Designing a minibinder against a bacterial glutamyl-tRNA amidotransferase

The target is a bacterial protein annotated as a glutamyl-tRNA amidotransferase, and the chain used here may represent just one domain.

Target sequence: MNLLEKIDSDLKAAIKSGDRIRVDTLKMLKSDVSYEKGKTGKELTDDQLLELVMRSAKRRRESIKEFQKGNRQDLVEREMKELAVVEEYLPKQMSEDEIDAFISDKLSAMGAVTQKDLGRIMGEIMKELKGKADGSAVKTILSKKFENK

The binder starts as a helical protein of 77 residues.

Starting sequence: MTREELLNKIYFEGMDLIDEIRKEKGYGNPDLYYLEKELKDLFFDNYDGDDDDEDDLDKIKAIFNEIKKKLKDILKQ

Computed backbone of the complex, before any changes:
């Protein structure tokens, strides 16, 4: 069962069980999927779907931070529950040390590279790490490898 | 305009406004939280409907125009 089939199945189950948080969260993910599918006329690849789910999780983490600052504990609790649902569809996340080690190993295998290669290398790394690592963290770590060199 | 074309148009337009608000004003606006849900519910609940129902398409447009007005008001704050 691919990721989209799992989301579809879980939405049906959540509707039957009356789990409103899960229904709302999965409907929001499916809305994003349907929109992307409508733009291209093609089914999303598993990589595209994983990226979409990653973006949903990141946005919810940012919202939680801001709602905490605004003392909106009611929205913090809702977003945390929604985030937990979204995270069920993501693989185990890499630590910063694991990301750093992966990037170092990849760069050492490439020979002489320059800042011109940064975009290409970033693309290759994100393809290989597929939903296991936050793109901002990868970019920060990768960029530091080229600073002072 | 087909139902799919309408829904894709309003979703893109609404999410663009939401992203602009997030970029300029951050993620912490409670009204934005609820408006995003309204936009996505409008899209999801109507995606599989009948293209021949012109009154239904007009209702979709009206609901979106209210959402869009509220989003634009937030952006102006």
């Amino acid at each position: 069962m691919n990721l989209l089939e799992k989301i579809d199945s879980d939405l049906k189950a959540a509707i039957k069980s009356g789990d409103r948080i899960r229904v709302d969260t999965l409907k929001m993910l499916k809305s994003d999927v349907s929109y992307e599918k409508g733009k291209t006329g093609k089914e999303l690849t598993d990589d595209q779907l994983l990226e979409l789910v990653m973006r949903s999780a990141k946005r919810r983490r940012e919202s939680i931070k801001e709602f905490q600052k605004g003392n909106r504990q009611d929205l913090v609790e809702r977003e945390m529950k929604e985030l937990a649902v979204v995270e069920e569809y993501l693989p185990k996340q890499m630590s910063e040390d694991e990301i750093d080690a992966f990037i170092s190993d990849k760069l050492s295998a490439m020979g002489a590279v320059t800042q011109k290669d940064l975009g290409r290398i970033m693309g290759e790394i994100m393809k290989e790490l597929k939903g296991k690592a936050d793109g901002s963290a990868v970019k920060t770590i990768l960029s530091k490898k080229f600073e002072n060199k | 305009m087909t139902r799919e074309e309408l829904l894709n148009k309003i979703y893109f337009e609404g999410m663009d406004l939401i992203d602009e608000i997030r970029k300029e004003k951050g993620y912490g606006n409670p009204d934005l939280y609820y408006l995003e849900k309204e936009l996505k519910d409008l899209f999801f609940d109507n995606y599989d409907g009948d293209d021949d129902d012109e009154d239904d398409l007009d209702k979709i447009k009206a609901i979106f125009n209210e959402i869009k007005k509220k989003l634009k008001d937030i952006l102006k704050q």

The site is almost entirely helical. One stretch presents the target's Lys27, Met28, Lys30, Ser31, Asp32, Ser34 and Tyr35, with Leu11 nearby. A second region includes Phe67 and Leu75 among the charged Arg59, Arg60, Arg78, Glu79 and Glu82. The binder lays its second helix across both, with further contacts from its first helix and the connecting loop. All structures here are computed, and each change in binding reflects a model's assessment of the predicted interface, with nothing measured.

The first design makes the replacement Lys40Tyr and ranks worse than the starting sequence. In the binder's second helix, Lys40 lies against the target's Met28 and Ser31 and forms a salt bridge with Asp32. Tyrosine keeps the packing, but trades the salt bridge for a hydrogen bond and drops a backbone hydrogen bond involving Ser31. A rigid ring may fit here less comfortably than a flexible chain. The starting sequence remains the current lead.

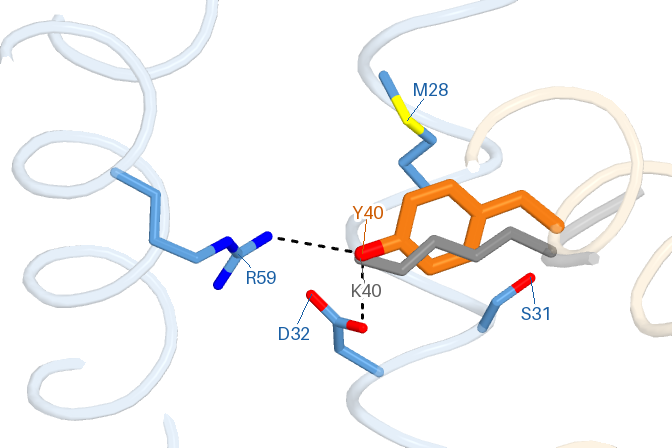
Lys40Tyr is shown with the old side chain in gray, the new one in orange, and the target's Met28, Ser31, Asp32 and Arg59 in blue. The close-ups each come from a single predicted structure, whose polar contacts are dashed; the text counts only contacts that most of the models share.

Tyr11Phe/Tyr34Arg/Tyr47Phe brings a large predicted loss. In the current lead, Tyr11 on the first helix hydrogen-bonds to the target's Asp32 and rests on Tyr35. On the second helix, Tyr34 covers the target's Leu75, while Tyr47 only grazes the site. The variant has no reliable placement, so its contacts cannot be read. Putting a charge against leucine is a plausible cost, but the three effects cannot be separated.

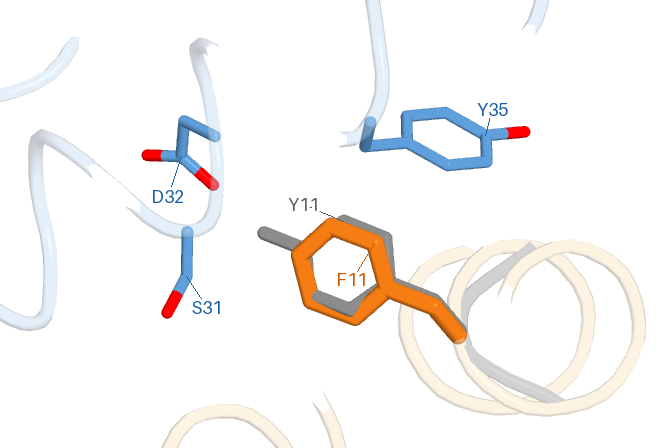
Tyr11Phe is overlaid on the earlier pose, beside the target's Ser31, Asp32 and Tyr35.

Tyr11Phe/Arg22Met/Lys40Tyr is predicted to impair binding. The binder's Arg22, in the first helix, leans on the target's Arg59, so methionine would remove a close pairing of positive charges. The other replacements take away the hydroxyl and the charge that meet the target's Asp32. The model cannot place this variant with confidence, and since Lys40Tyr is unfavorable alone, little can be concluded about its companions.

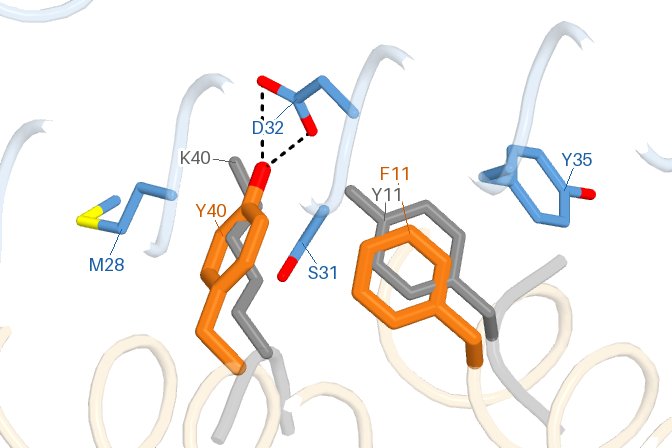
Lys40Tyr and Tyr11Phe appear with the target's Met28, Ser31, Asp32 and Tyr35.

Lys37Arg gives a predicted gain and becomes the current lead. The binder's Lys37, in the second helix, touches the target's Met28 and pairs with Glu82, but also lies near the positive Arg78. Arginine keeps the Glu82 salt bridge while losing both the Met28 contact and the close approach to Arg78. Its broad guanidinium group may engage the carboxylate better, from a position with less repulsion.

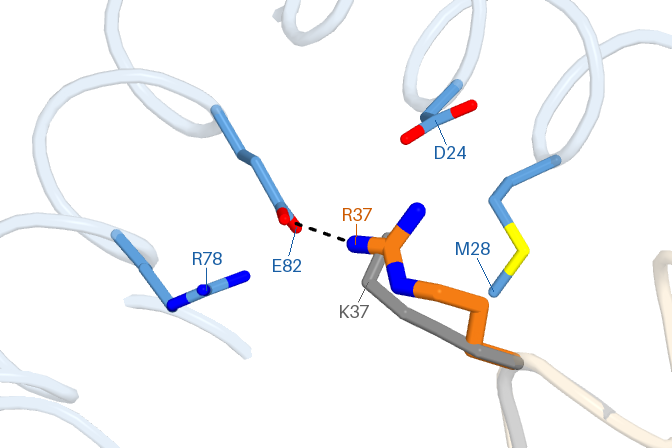
Lys37Arg is drawn among the target's Asp24, Met28, Arg78 and Glu82.

Tyr33Trp/Tyr34Phe/Glu36Arg leaves the ranking about the same and is not carried forward. All three positions are in the second helix. Tryptophan keeps the packing of Tyr33 on the target's Phe67, Leu75, Arg78 and Glu79, with its hydrogen bond moving from Glu82 to Glu79. Phenylalanine still covers Leu75. At binder position 36, arginine exchanges a salt bridge with the target's Arg59 for one with Asp32 and hydrogen-bonds to Ser31 and the Met28 backbone, while the binder's Lys40 loses its own Asp32 bridge. The new contacts may simply offset the old.

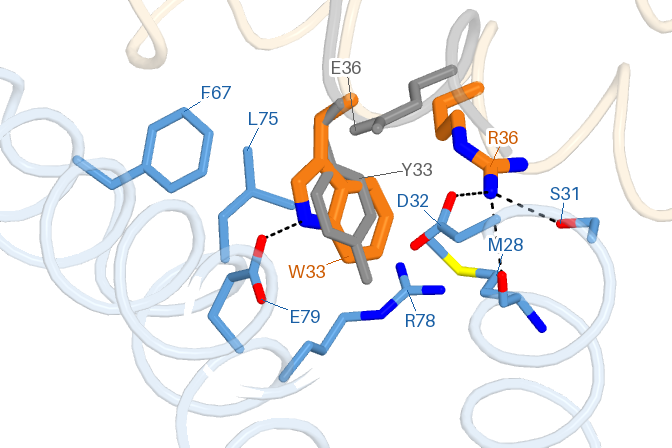
Tyr33Trp and Glu36Arg are shown with the target's Met28, Ser31, Asp32, Phe67, Leu75, Arg78 and Glu79.

Asn8Ser/Arg37Tyr/Asp41Glu ranks far worse. The binder adopts a different pose, in which Tyr37 lies on the target's Leu75 and the Glu82 salt bridge of Arg37 is gone. Binder positions 8 and 41, previously in only faint contact, now hydrogen-bond to the target's Ser31 and pair with Arg78, respectively. Losing the charge at 37 could have freed the binder to shift, although this combination does not isolate that effect.

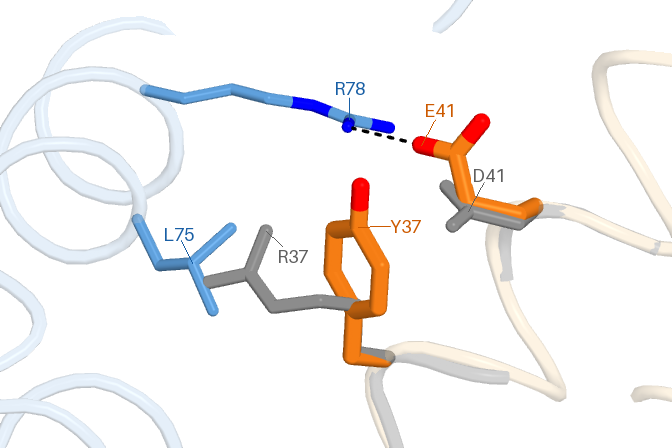
Arg37Tyr and Asp41Glu are seen near the target's Leu75 and Arg78, with the old binder overlaid on the new pose.

With Arg37Ile, the predicted loss is large, and no dependable pose emerges. Isoleucine is short, branched and nonpolar, so it cannot replace the salt bridge to the target's Glu82. Because this replacement is made alone, it ties the loss to binder position 37. Together with the lysine, arginine and tyrosine results, it suggests that a long, positive side chain helps anchor the second helix.

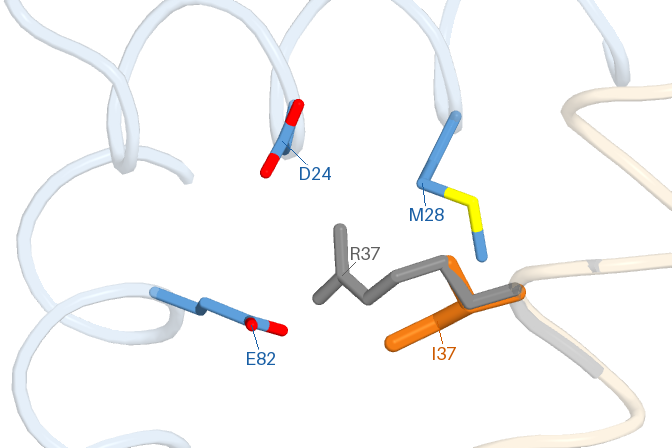
Arg37Ile is superimposed on the earlier pose with the target's Asp24, Met28 and Glu82.

Met15Arg produces no clear change in predicted binding. The binder's Met15, in the first helix, has no consistent target contact in the current lead. Arginine reaches the target's Asp32 and lies on Tyr35, but also approaches the positive Arg59. Meanwhile, the binder's Lys40 loses its Asp32 salt bridge and Tyr11 leaves the target's Tyr35. The arginine seems to take over partners that were already engaged, and it is not kept.

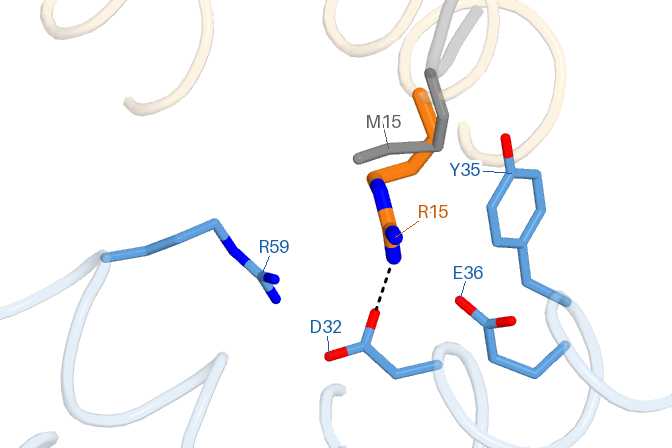
Met15Arg is shown beside the target's Asp32, Tyr35, Glu36 and Arg59.

Tyr33Met/Glu36Asp/Tyr47Arg is predicted to destabilize the complex severely. It removes the binder ring that spans the target's Phe67 and Leu75, shortens the acid that reaches Arg59, and puts a charge where Tyr47 rests on the target's Ser34. The resulting placement is too uncertain to interpret. Tryptophan was tolerated at 33 in an earlier combination, so losing the aromatic ring is a reasonable suspect, but any of the three could contribute.

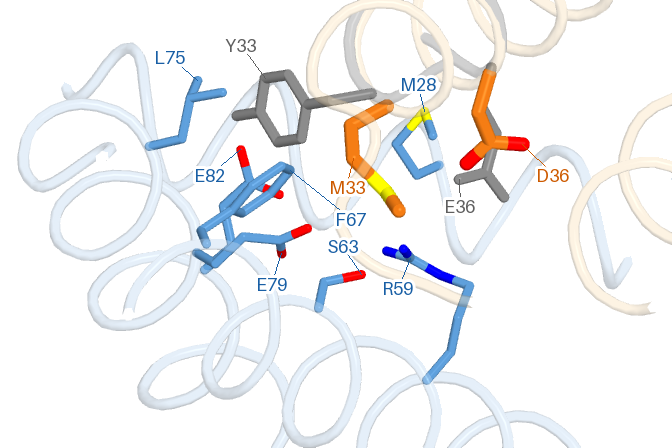
Tyr33Met and Glu36Asp are laid onto the earlier pose with the target's Met28, Arg59, Ser63, Phe67, Leu75, Glu79 and Glu82.

Arg22Gly/Tyr34Leu/Lys40Arg ranks worse, and the binder sits differently. Glycine gives up the contact with the target's Arg59, and Leu34 meets Phe67 where tyrosine met Leu75. The binder's Arg40 still touches Met28, but leaves Asp32 to pair with Glu79 and Glu82, close to the positive Arg60. Those are salt bridges in a rearranged complex, and they do not make up for whatever the three replacements cost.

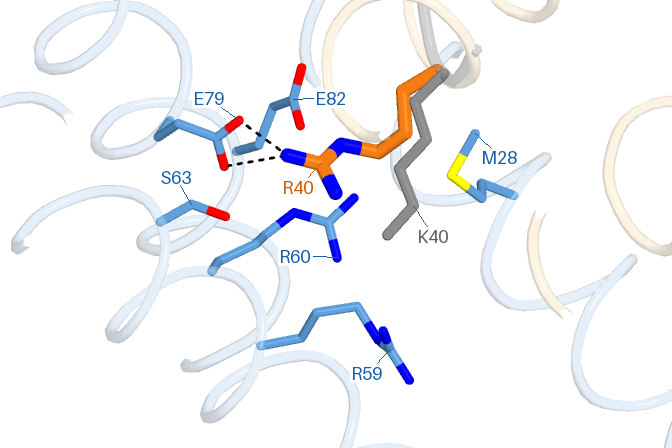
Lys40Arg is drawn with the target's Met28, Arg59, Arg60, Ser63, Glu79 and Glu82, with the old binder overlaid on the new pose.

Lys40Tyr, now made alongside Arg37, again gives a predicted loss. The ring lies on the target's Lys27 and Met28, without the lysine's contacts to Ser31 and Asp32. More distant packing also slips: the binder's Pro30 leaves the target's Arg72, and its Phe44 leaves Lys30. This is consistent with a bulky ring disturbing how the second helix sits.

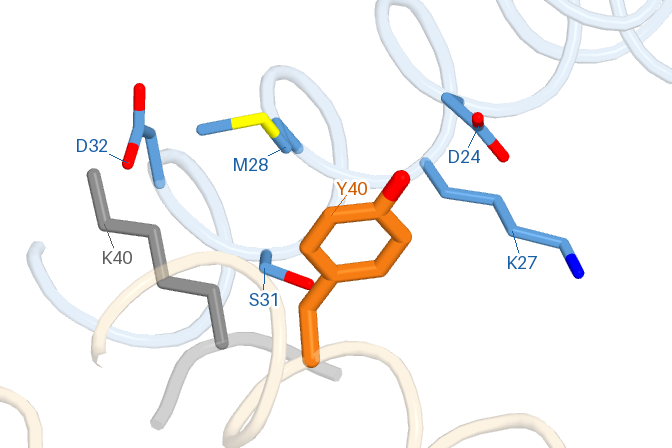
Lys40Tyr appears among the target's Asp24, Lys27, Met28, Ser31 and Asp32.

Tyr11Phe on its own ranks about level with the current lead, which stays in place. Phenylalanine loses the hydrogen bond to the target's Asp32 but keeps the packing on Ser31 and Tyr35, and the binder's Asp19 gains a hydrogen bond to Tyr35. The hydroxyl appears dispensable, so its removal is unlikely by itself to explain the earlier losses in combinations.

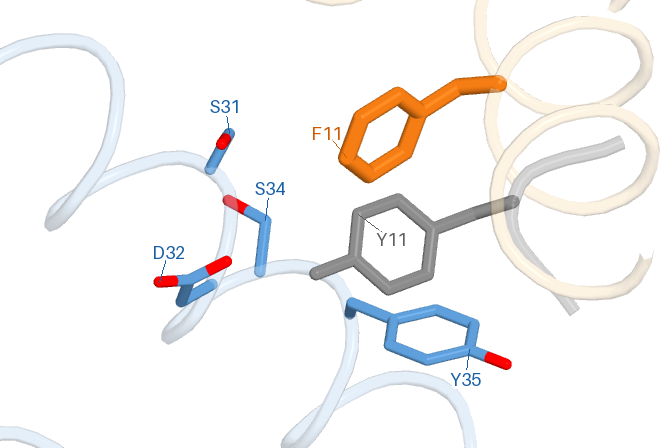
Tyr11Phe is shown with the target's Ser31, Asp32, Ser34 and Tyr35.

Ile10Ala/Tyr11Phe/Phe43Trp is predicted to improve binding, and all three replacements pass into the current lead. Position 10, in the first helix, makes no lasting target contact with either side chain. Phe11 packs as it did alone, and the binder's Asp19 again hydrogen-bonds to the target's Tyr35. In the second helix, Trp43 keeps the phenylalanine's contacts with the target's Ser31 and Ser34 but loses Tyr35. The larger ring may cover these small serines better, or alanine may adjust the binder's own packing. Tyr11Phe was neutral alone, which points toward the other two or the combination, but the contacts do not settle the cause.

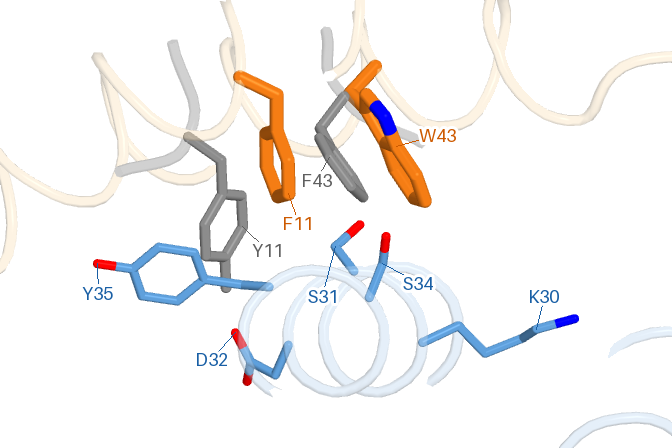
Tyr11Phe and Phe43Trp are drawn against the target's Lys30, Ser31, Asp32, Ser34 and Tyr35.

Gly14Ala has little effect on the ranking and is set aside. Alanine generally favors a helix more than glycine does, but neither residue engages the target from this spot in the first helix. The binder's Phe12 picks up a contact with the target's Ser34, with no evident benefit.

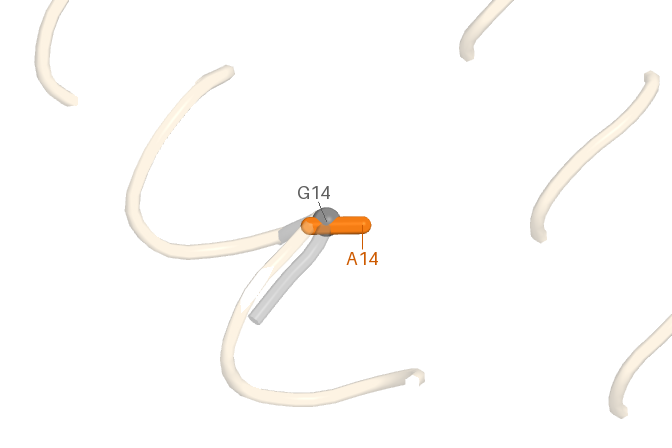
Gly14Ala is shown with no target residue near enough to draw.

Lys40Val leaves predicted binding essentially unchanged, so lysine stays. Valine keeps the packing on the target's Met28 and Ser31 and adds Lys27. It gives up the Asp32 salt bridge, but also removes a positive charge that lies near the target's Arg59 in the current lead. These effects may cancel. The result suggests that tyrosine's trouble here was its size or shape more than the missing charge, although the surrounding binder sequence differs.

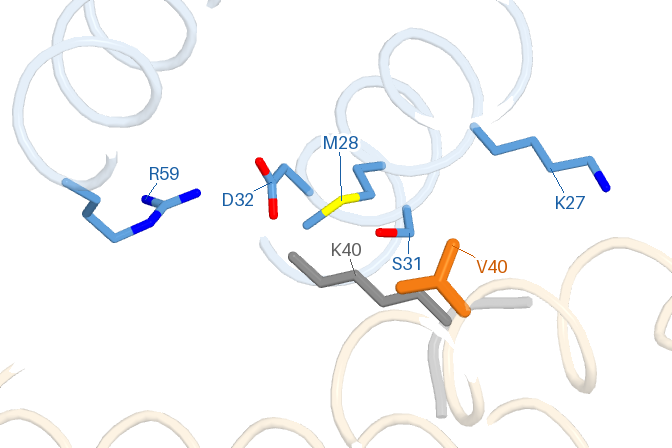
Lys40Val sits beside the target's Lys27, Met28, Ser31, Asp32 and Arg59.

Met15Arg/Lys40Val/Leu57Phe also ranks about the same and is not adopted. Valine packs as it did alone. Arg15 keeps the contact with the target's Tyr35 that Met15 makes in the current lead and takes over the Asp32 salt bridge, at the price of nearing Arg59. Position 57, in the third helix, stays out of the interface. Supplying the positive charge from the first helix thus offers no apparent advantage in this combination.

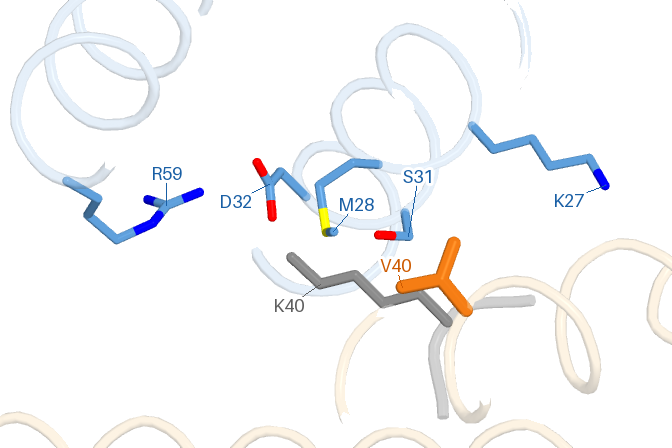
Lys40Val is shown in this combination with the target's Lys27, Met28, Ser31, Asp32 and Arg59.

The best design overall carries Ile10Ala/Tyr11Phe/Lys37Arg/Phe43Trp. It ranks far better than the start, and its interface is predicted with confidence.

Final sequence: MTREELLNKAFFEGMDLIDEIRKEKGYGNPDLYYLERELKDLWFDNYDGDDDDEDDLDKIKAIFNEIKKKLKDILKQ

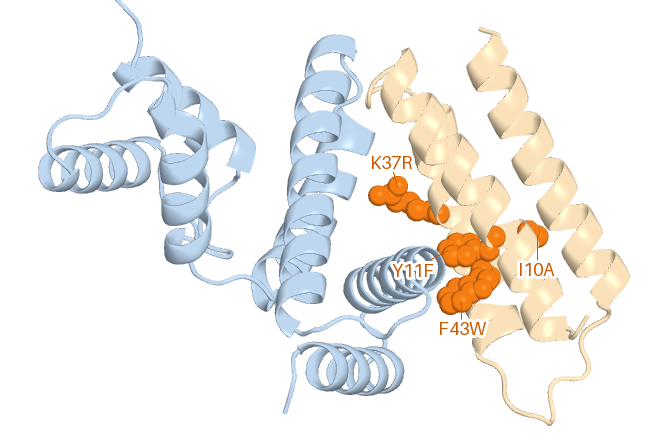
The whole final complex has the target in pale blue, the binder in pale orange, and the side chains that differ from the start as orange spheres.

The predictions favor a long, positive side chain at binder position 37, with arginine the best of those tried. In the final model it pairs with both Glu79 and Glu82 of the target. Aromatic packing flanks this anchor. On one side, the binder's Tyr33 and Tyr34, together with Pro30, cover the target's Phe67 and Leu75 patch. On the other, Phe11, Phe12 and Trp43 cover the surface around the target's Ser31, Ser34 and Tyr35, with the tryptophan supported only as part of a combination. The binder's Phe44 rests on the target's Leu11, Lys27 and Lys30, and its Asp41 and Asp45 pair with Lys27, though these contacts were never tested individually.

Binder position 40 accepts lysine or valine against the target's Met28 and Ser31, and position 11 needs no hydroxyl. The predictions argue against tyrosine at 40 and against giving up the charge at 37. Less directly, they caution against nonaromatic residues at 33 and 34, which appear only in combinations that rank worse. Adding arginines toward the target's Asp32 brings no predicted gain, probably because each merely substitutes for an existing salt bridge.